# Swaps in a minibinder against a Rhizobium BON domain-containing protein

The target was a BON domain-containing protein from an unclassified Rhizobium.

Target sequence: MLFSLFTSAPVAADPTATNAAVKCLLAYTHGLEDCQIDVETVDGVIMLTGTASSEDAARIATSIASDFASKPVISGLQLAVASKLT

Starting binder: SPAARAAKRARMMGVANIALAAIEKIERLAREAKRLSPDPREEIRSLRMRAKKLKSEMEEFIAQNRAFIDADPELKSYIESVVASMQRFIEENN

Modelled complex:
Amino acid sequence: MLFSLFTSAPVAADPTATNAAVKCLLAYTHGLEDCQIDVETVDGVIMLTGTASSEDAARIATSIASDFASKPVISGLQLAVASKLT
Amino acid sequence: SPAARAAKRARMMGVANIALAAIEKIERLAREAKRLSPDPREEIRSLRMRAKKLKSEMEEFIAQNRAFIDADPELKSYIESVVASMQRFIEENN
Repeated sequence: MLFSLFTSAPVAADPTATNAAVKCLLAYTHGLEDCQIDVETVDGVIMLTGTASSEDAARIATSIASDFASKPVISGLQLAVASKLT
Repeated sequence: SPAARAAKRARMMGVANIALAAIEKIERLAREAKRLSPDPREEIRSLRMRAKKLKSEMEEFIAQNRAFIDADPELKSYIESVVASMQRFIEENN
């Protein structure tokens, strides 16, 4: 994606900038409105924490972060509490 | 050092450019929804929520880098204009 090539190179060199960019991309992304996702970097590894509204939302958020940063991303996202009675 | 400062400035510009592209896309989607949809209210509310979240993330970014941004009037003016675009969208779509 041409947008990613021009915007990611200087950001990717700095964990703070990378975290902020990922947070903006997630905030903008349709389908993540009901998620509460924090982005942290620990020992050079990006970690997503908080809640996702669904497994699909968690996968989308992880994929966006991983694709942007070109780095492994650890998902610590939990599904939002909902009535899942069987 | 001048080289380290320039590199950090470029990184901050990169974040601001991503945020600007995001709010410009949100604005375009809102205009399309108003033009094409017989009832755009739910879509506009979703876009407004996304703009609010985006603005909140940019405000956090500014706070984390306040000293650096405040020392660079051109960078500060640009970043503030990006946040202002988000706020304007939020207010206009209330």

All structures and outcomes described here were computed predictions, not measurements of binding.

## Trial 1: M58S

M58S shortened a methionine on the binder's second helix that rested against target C24. The variant ranked far worse than the start and could not be placed reliably on the target. Serine probably left a gap where the nonpolar chain had covered the cysteine.

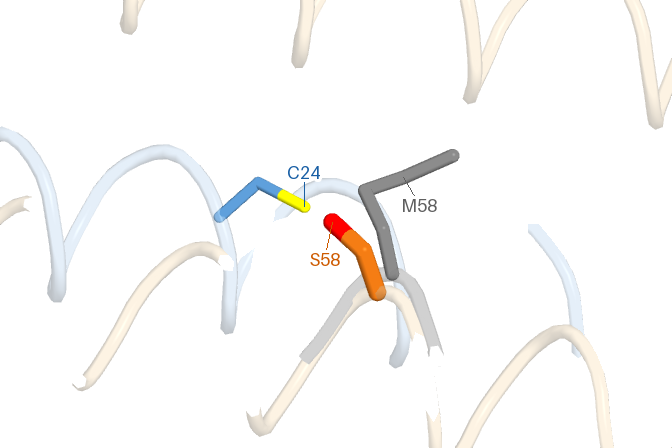
M58S beside target C24, with the old side chain gray, the new one orange and target residues blue. The close-ups each come from a single predicted structure, whose polar contacts are dashed; the description keeps to bonds found in a majority of the models.

## Trial 2: L54R/Q64V

L54R/Q64V altered the second helix, where L54 touched target C24 and A27 and Q64 had no consistent partner. The modelled interface deteriorated sharply, leaving no dependable pose. A charge on this nonpolar patch may have been responsible, but neither swap was tested alone.

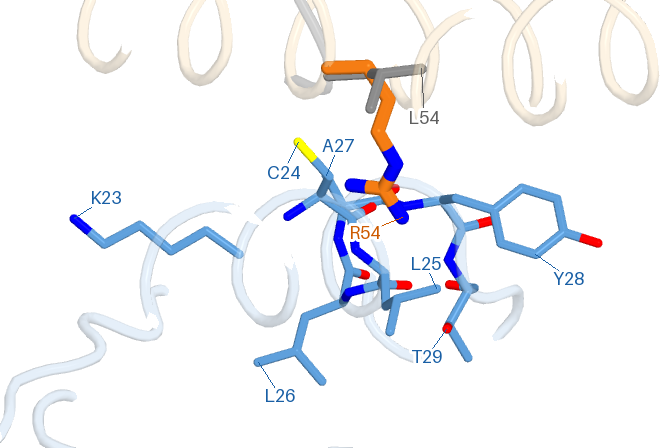
L54R, overlaid on the earlier design's pose, with target K23 through T29.

## Trial 3: N65Q

N65Q lengthened a second-helix amide that made no lasting target contact. The design ranked worse. Q65 grazed target T16, and binder K53 lost its hydrogen bond to the backbone of target C35. The longer side chain may have disturbed the seating of the helix.

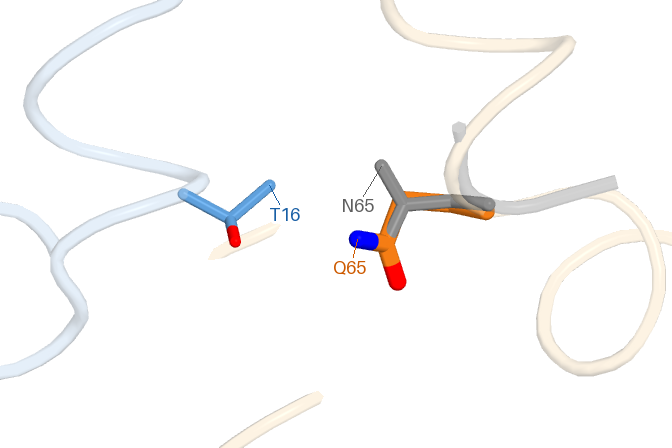
N65Q beside target T16.

## Trial 4: M12Y

On the first helix, M12Y replaced a methionine with no regular contact. This variant ranked better and became the best design so far. Y12 lay against target A17, suggesting that a broad, rigid ring covered this small helical residue better than a flexible chain did.

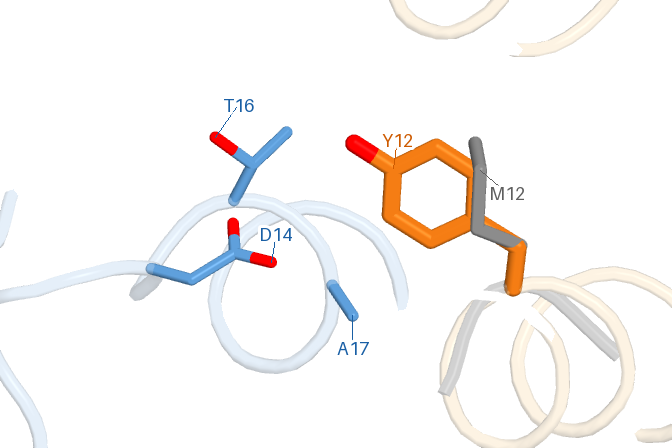
M12Y with target D14, T16 and A17, the old binder overlaid on the new pose.

## Trial 5: R50K

R50K exchanged a second-helix arginine that hydrogen-bonded to the backbone of target Y28 and leaned on target loop residues H30 and E33. The modelled interface deteriorated greatly.

K50 touched target Y28 and formed a salt bridge with E33, but the backbone bond vanished and the pose shifted. Target D14 traded its salt bridge with binder R11 for contacts with binder K8 and Y12, and binder S46 lost its hydrogen bond to target E33. Positive charge alone apparently could not replace arginine's flat, hydrogen-bonding head group.

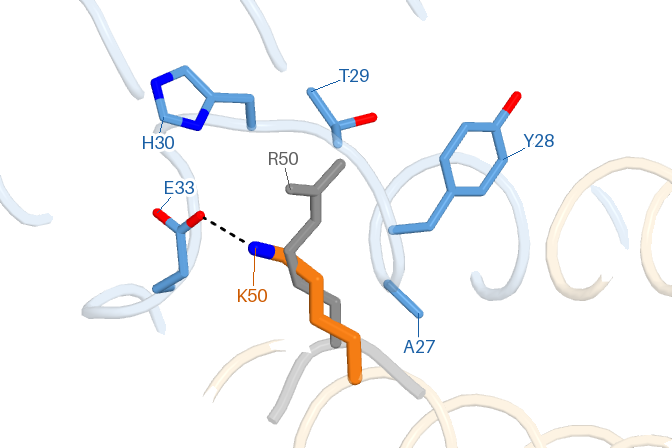
R50K among target A27, Y28, T29, H30 and E33.

## Trial 6: K53R

K53R changed a second-helix lysine lying against target A27. It ranked worse than the best design so far. R53 kept the same contact, so the contacts did not explain the decline.

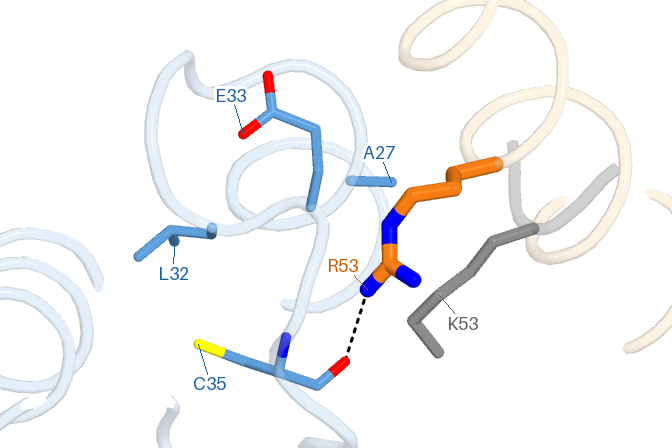
K53R with target A27, L32, E33 and C35.

## Trial 7: A4T/E60T

A4T/E60T replaced A4, a first-helix residue without a stable partner, and E60, which formed a salt bridge from the second helix to target K23. The ranking stayed about level, and the swaps were not kept. Neither threonine engaged the target, suggesting that the salt bridge contributed little.

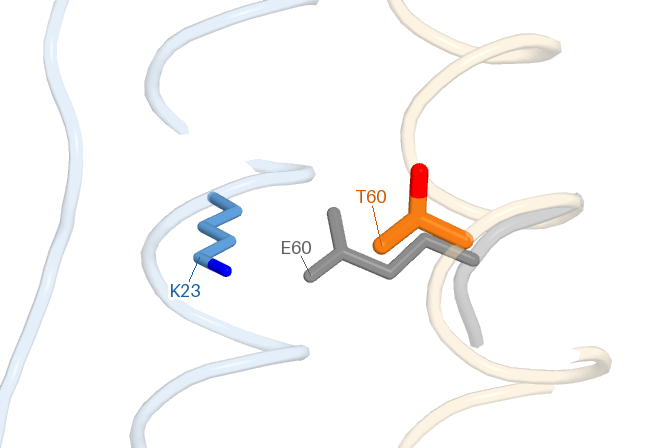
E60T beside target K23.

## Trial 8: K25D

K25D reversed the charge of a first-helix residue resting on target Y28. The modelled interface improved, and the swap was carried forward with M12Y. D25 preserved the contact and added a hydrogen bond to the tyrosine, probably helping because a carboxylate can accept a bond from a phenolic hydroxyl.

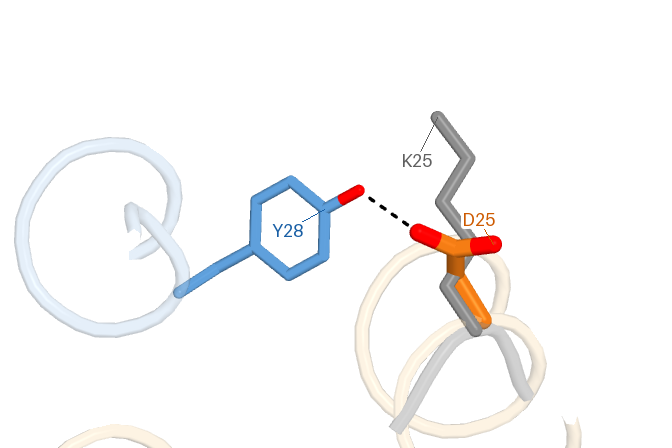
K25D beside target Y28.

## Trial 9: L54W/F61L

L54W/F61L enlarged L54, which touched target C24, and shrank F61, which met target T16 and A20 from the same helix. The pair ranked far worse, and no reliable pose emerged. Crowding by tryptophan, loss of the phenyl ring, or both could have been responsible.

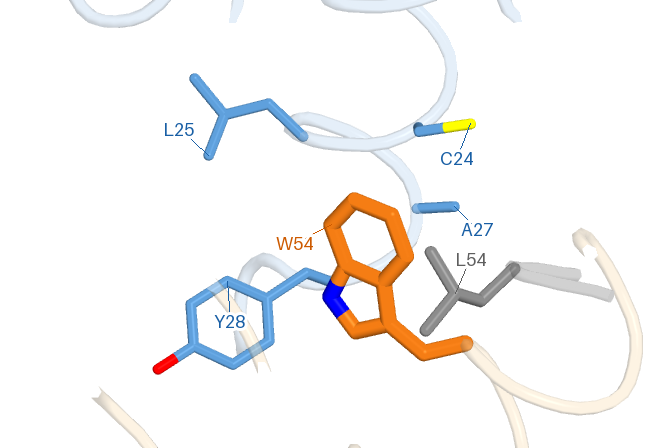
L54W with target C24, L25, A27 and Y28.

## Trial 10: Y12F/E60K

Y12F/E60K removed the hydroxyl from the ring on target A17 and reversed the charge paired with target K23. The modelled interface was essentially unchanged in rank, and neither swap was retained. F12 still covered A17, K60 had no persistent partner, and binder K53 gained contact with target E33. Both the hydroxyl and the salt bridge appeared dispensable.

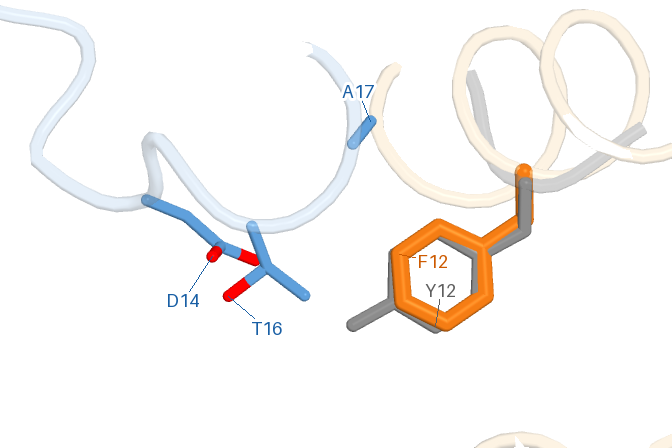
Y12F with target D14, T16 and A17.

## Trial 11: V15K

V15K replaced a first-helix valine nestled against target A17 and A20. The modelled interface deteriorated severely, and the binder's placement became uncertain. These alanines presumably offered neither room for a long side chain nor compensation for its charge.

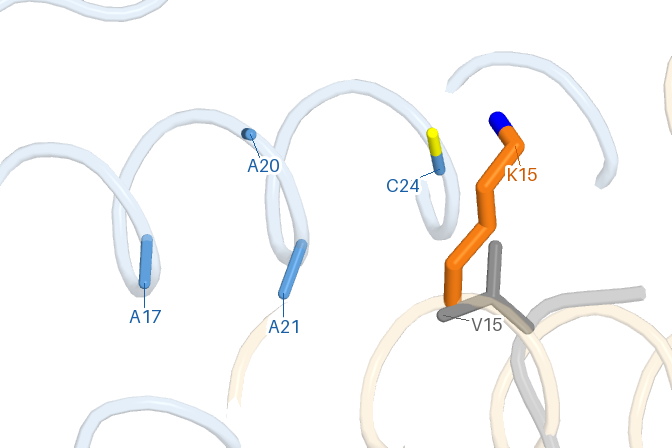
V15K among target A17, A20, A21 and C24.

## Trial 12: E57V

E57V exchanged a second-helix glutamate that lay along target K23. The variant ranked about the same and was set aside. V57 touched target K23 and C24, while binder L54 regained target A27. A negative charge therefore seemed unnecessary here.

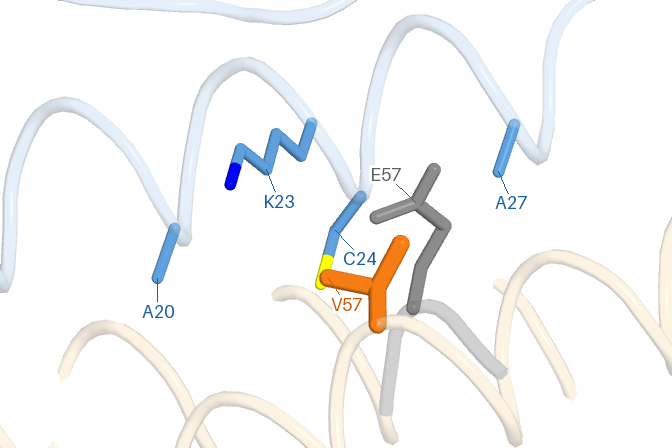
E57V with target A20, K23, C24 and A27.

## Trial 13: R50Q

R50Q put a neutral amide in place of the arginine that bonded to the target's Y28 backbone and touched its H30 and E33. The result ranked far worse. Q50 merely rested against Y28, although binder L54 picked up target A27. As with lysine, losing the backbone bond and the H30 contact was a plausible cause.

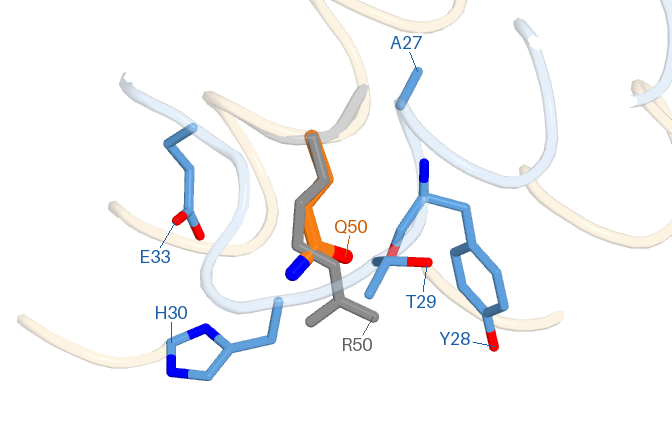
R50Q with target A27 through H30 and E33, the old binder overlaid on the new pose.

## Trial 14: I18V

I18V trimmed a first-helix isoleucine that contacted target L25 and F68. The ranking hardly moved, and isoleucine stayed. V18 held both partners and also met target F6, so this hydrophobic patch seemed to accept either branched residue.

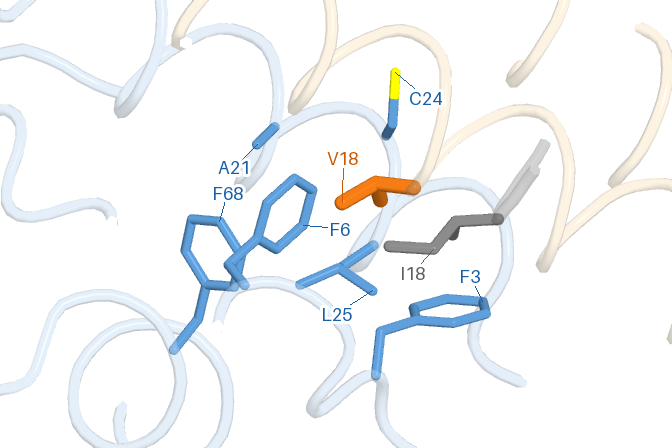
I18V among target F3, F6, A21, C24, L25 and F68.

## Trial 15: N65S

N65S shortened an asparagine that, in the best design so far, brushed target T16. It ranked roughly level and was not adopted. S65 made the same faint contact. Together with N65Q, this suggested that the position tolerated shortening better than lengthening.

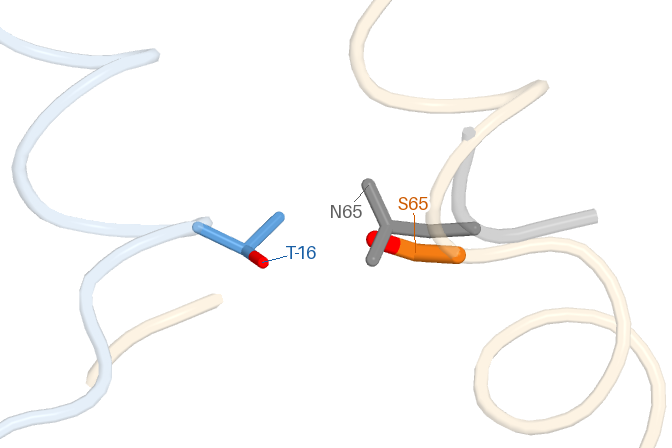
N65S beside target T16.

## Trial 16: E57Y

E57Y introduced a ring where glutamate touched target K23. The modelled interface deteriorated. Yet Y57 met target K23 and A27 and hydrogen-bonded to the backbone of target I37, while binder L54 also reached A27. These gains did not account for the outcome, although tolerance of valine hinted that bulk was the difficulty.

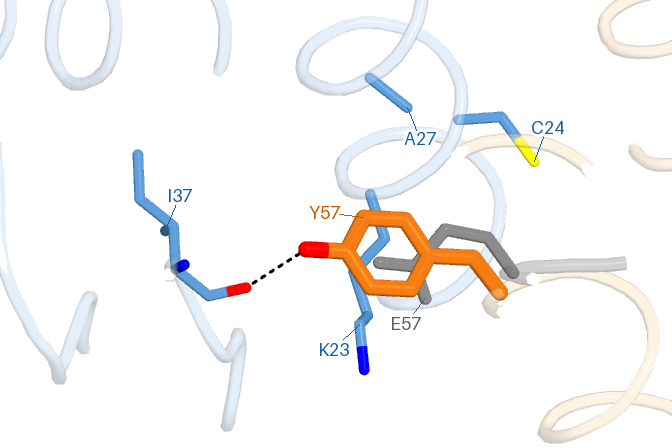
E57Y with target K23, C24, A27 and I37.

## Trial 17: R11A/A22L

R11A/A22L changed two first-helix residues: R11, which formed a salt bridge with target D14, and A22, which touched target Y28. The variant ranked better, and both swaps were kept.

A11 still touched D14, while L22 spanned target C24, L25 and Y28. Binder I18 lost target L25, and binder F61 lost target T16. Leucine's wider nonpolar coverage may have outweighed these losses and that of the salt bridge, but neither swap could be credited separately.

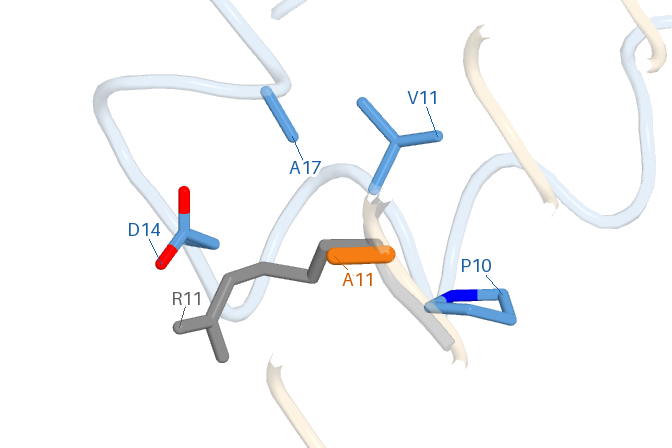
R11A with target P10, V11, D14 and A17, the old binder overlaid on the new pose.

## The R11A/M12Y/A22L/K25D design

The best design overall carried R11A/M12Y/A22L/K25D. It ranked far better than the start, and its interface was predicted with confidence.

Final binder: SPAARAAKRAAYMGVANIALALIEDIERLAREAKRLSPDPREEIRSLRMRAKKLKSEMEEFIAQNRAFIDADPELKSYIESVVASMQRFIEENN

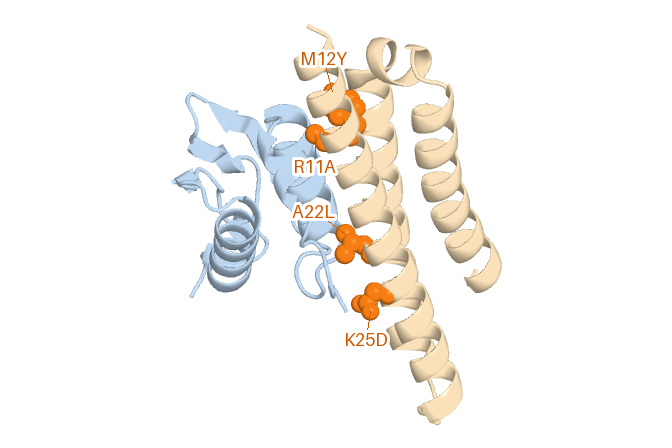
The final complex, with the target pale blue, the binder pale orange and the side chains of R11A/M12Y/A22L/K25D as orange spheres.

## What the predictions favored

The predictions favored nonpolar coverage of the target's helical face from A17 to Y28. The binder's first helix supplied an aromatic ring at position 12, compact V15 and L22, with isoleucine or valine at 18 beside target F68. Its second helix placed L54 and M58 on target C24 and F61 on target A20. The favored polar residues were aspartate at 25, hydrogen-bonded to target Y28, arginine at 50, bonded to that tyrosine's backbone, and lysine at 53, which in the final model bonded to the backbone of target L32, E33 and C35.

Salt bridges from binder positions 11 and 60 appeared expendable, although both were altered only in paired swaps. The changes to avoid for predicted binding were lysine at 15, serine at 58, lysine or glutamine at 50, and the pairs placing arginine or tryptophan at 54. Arginine at 53, tyrosine at 57 and glutamine at 65 carried smaller but clear penalties.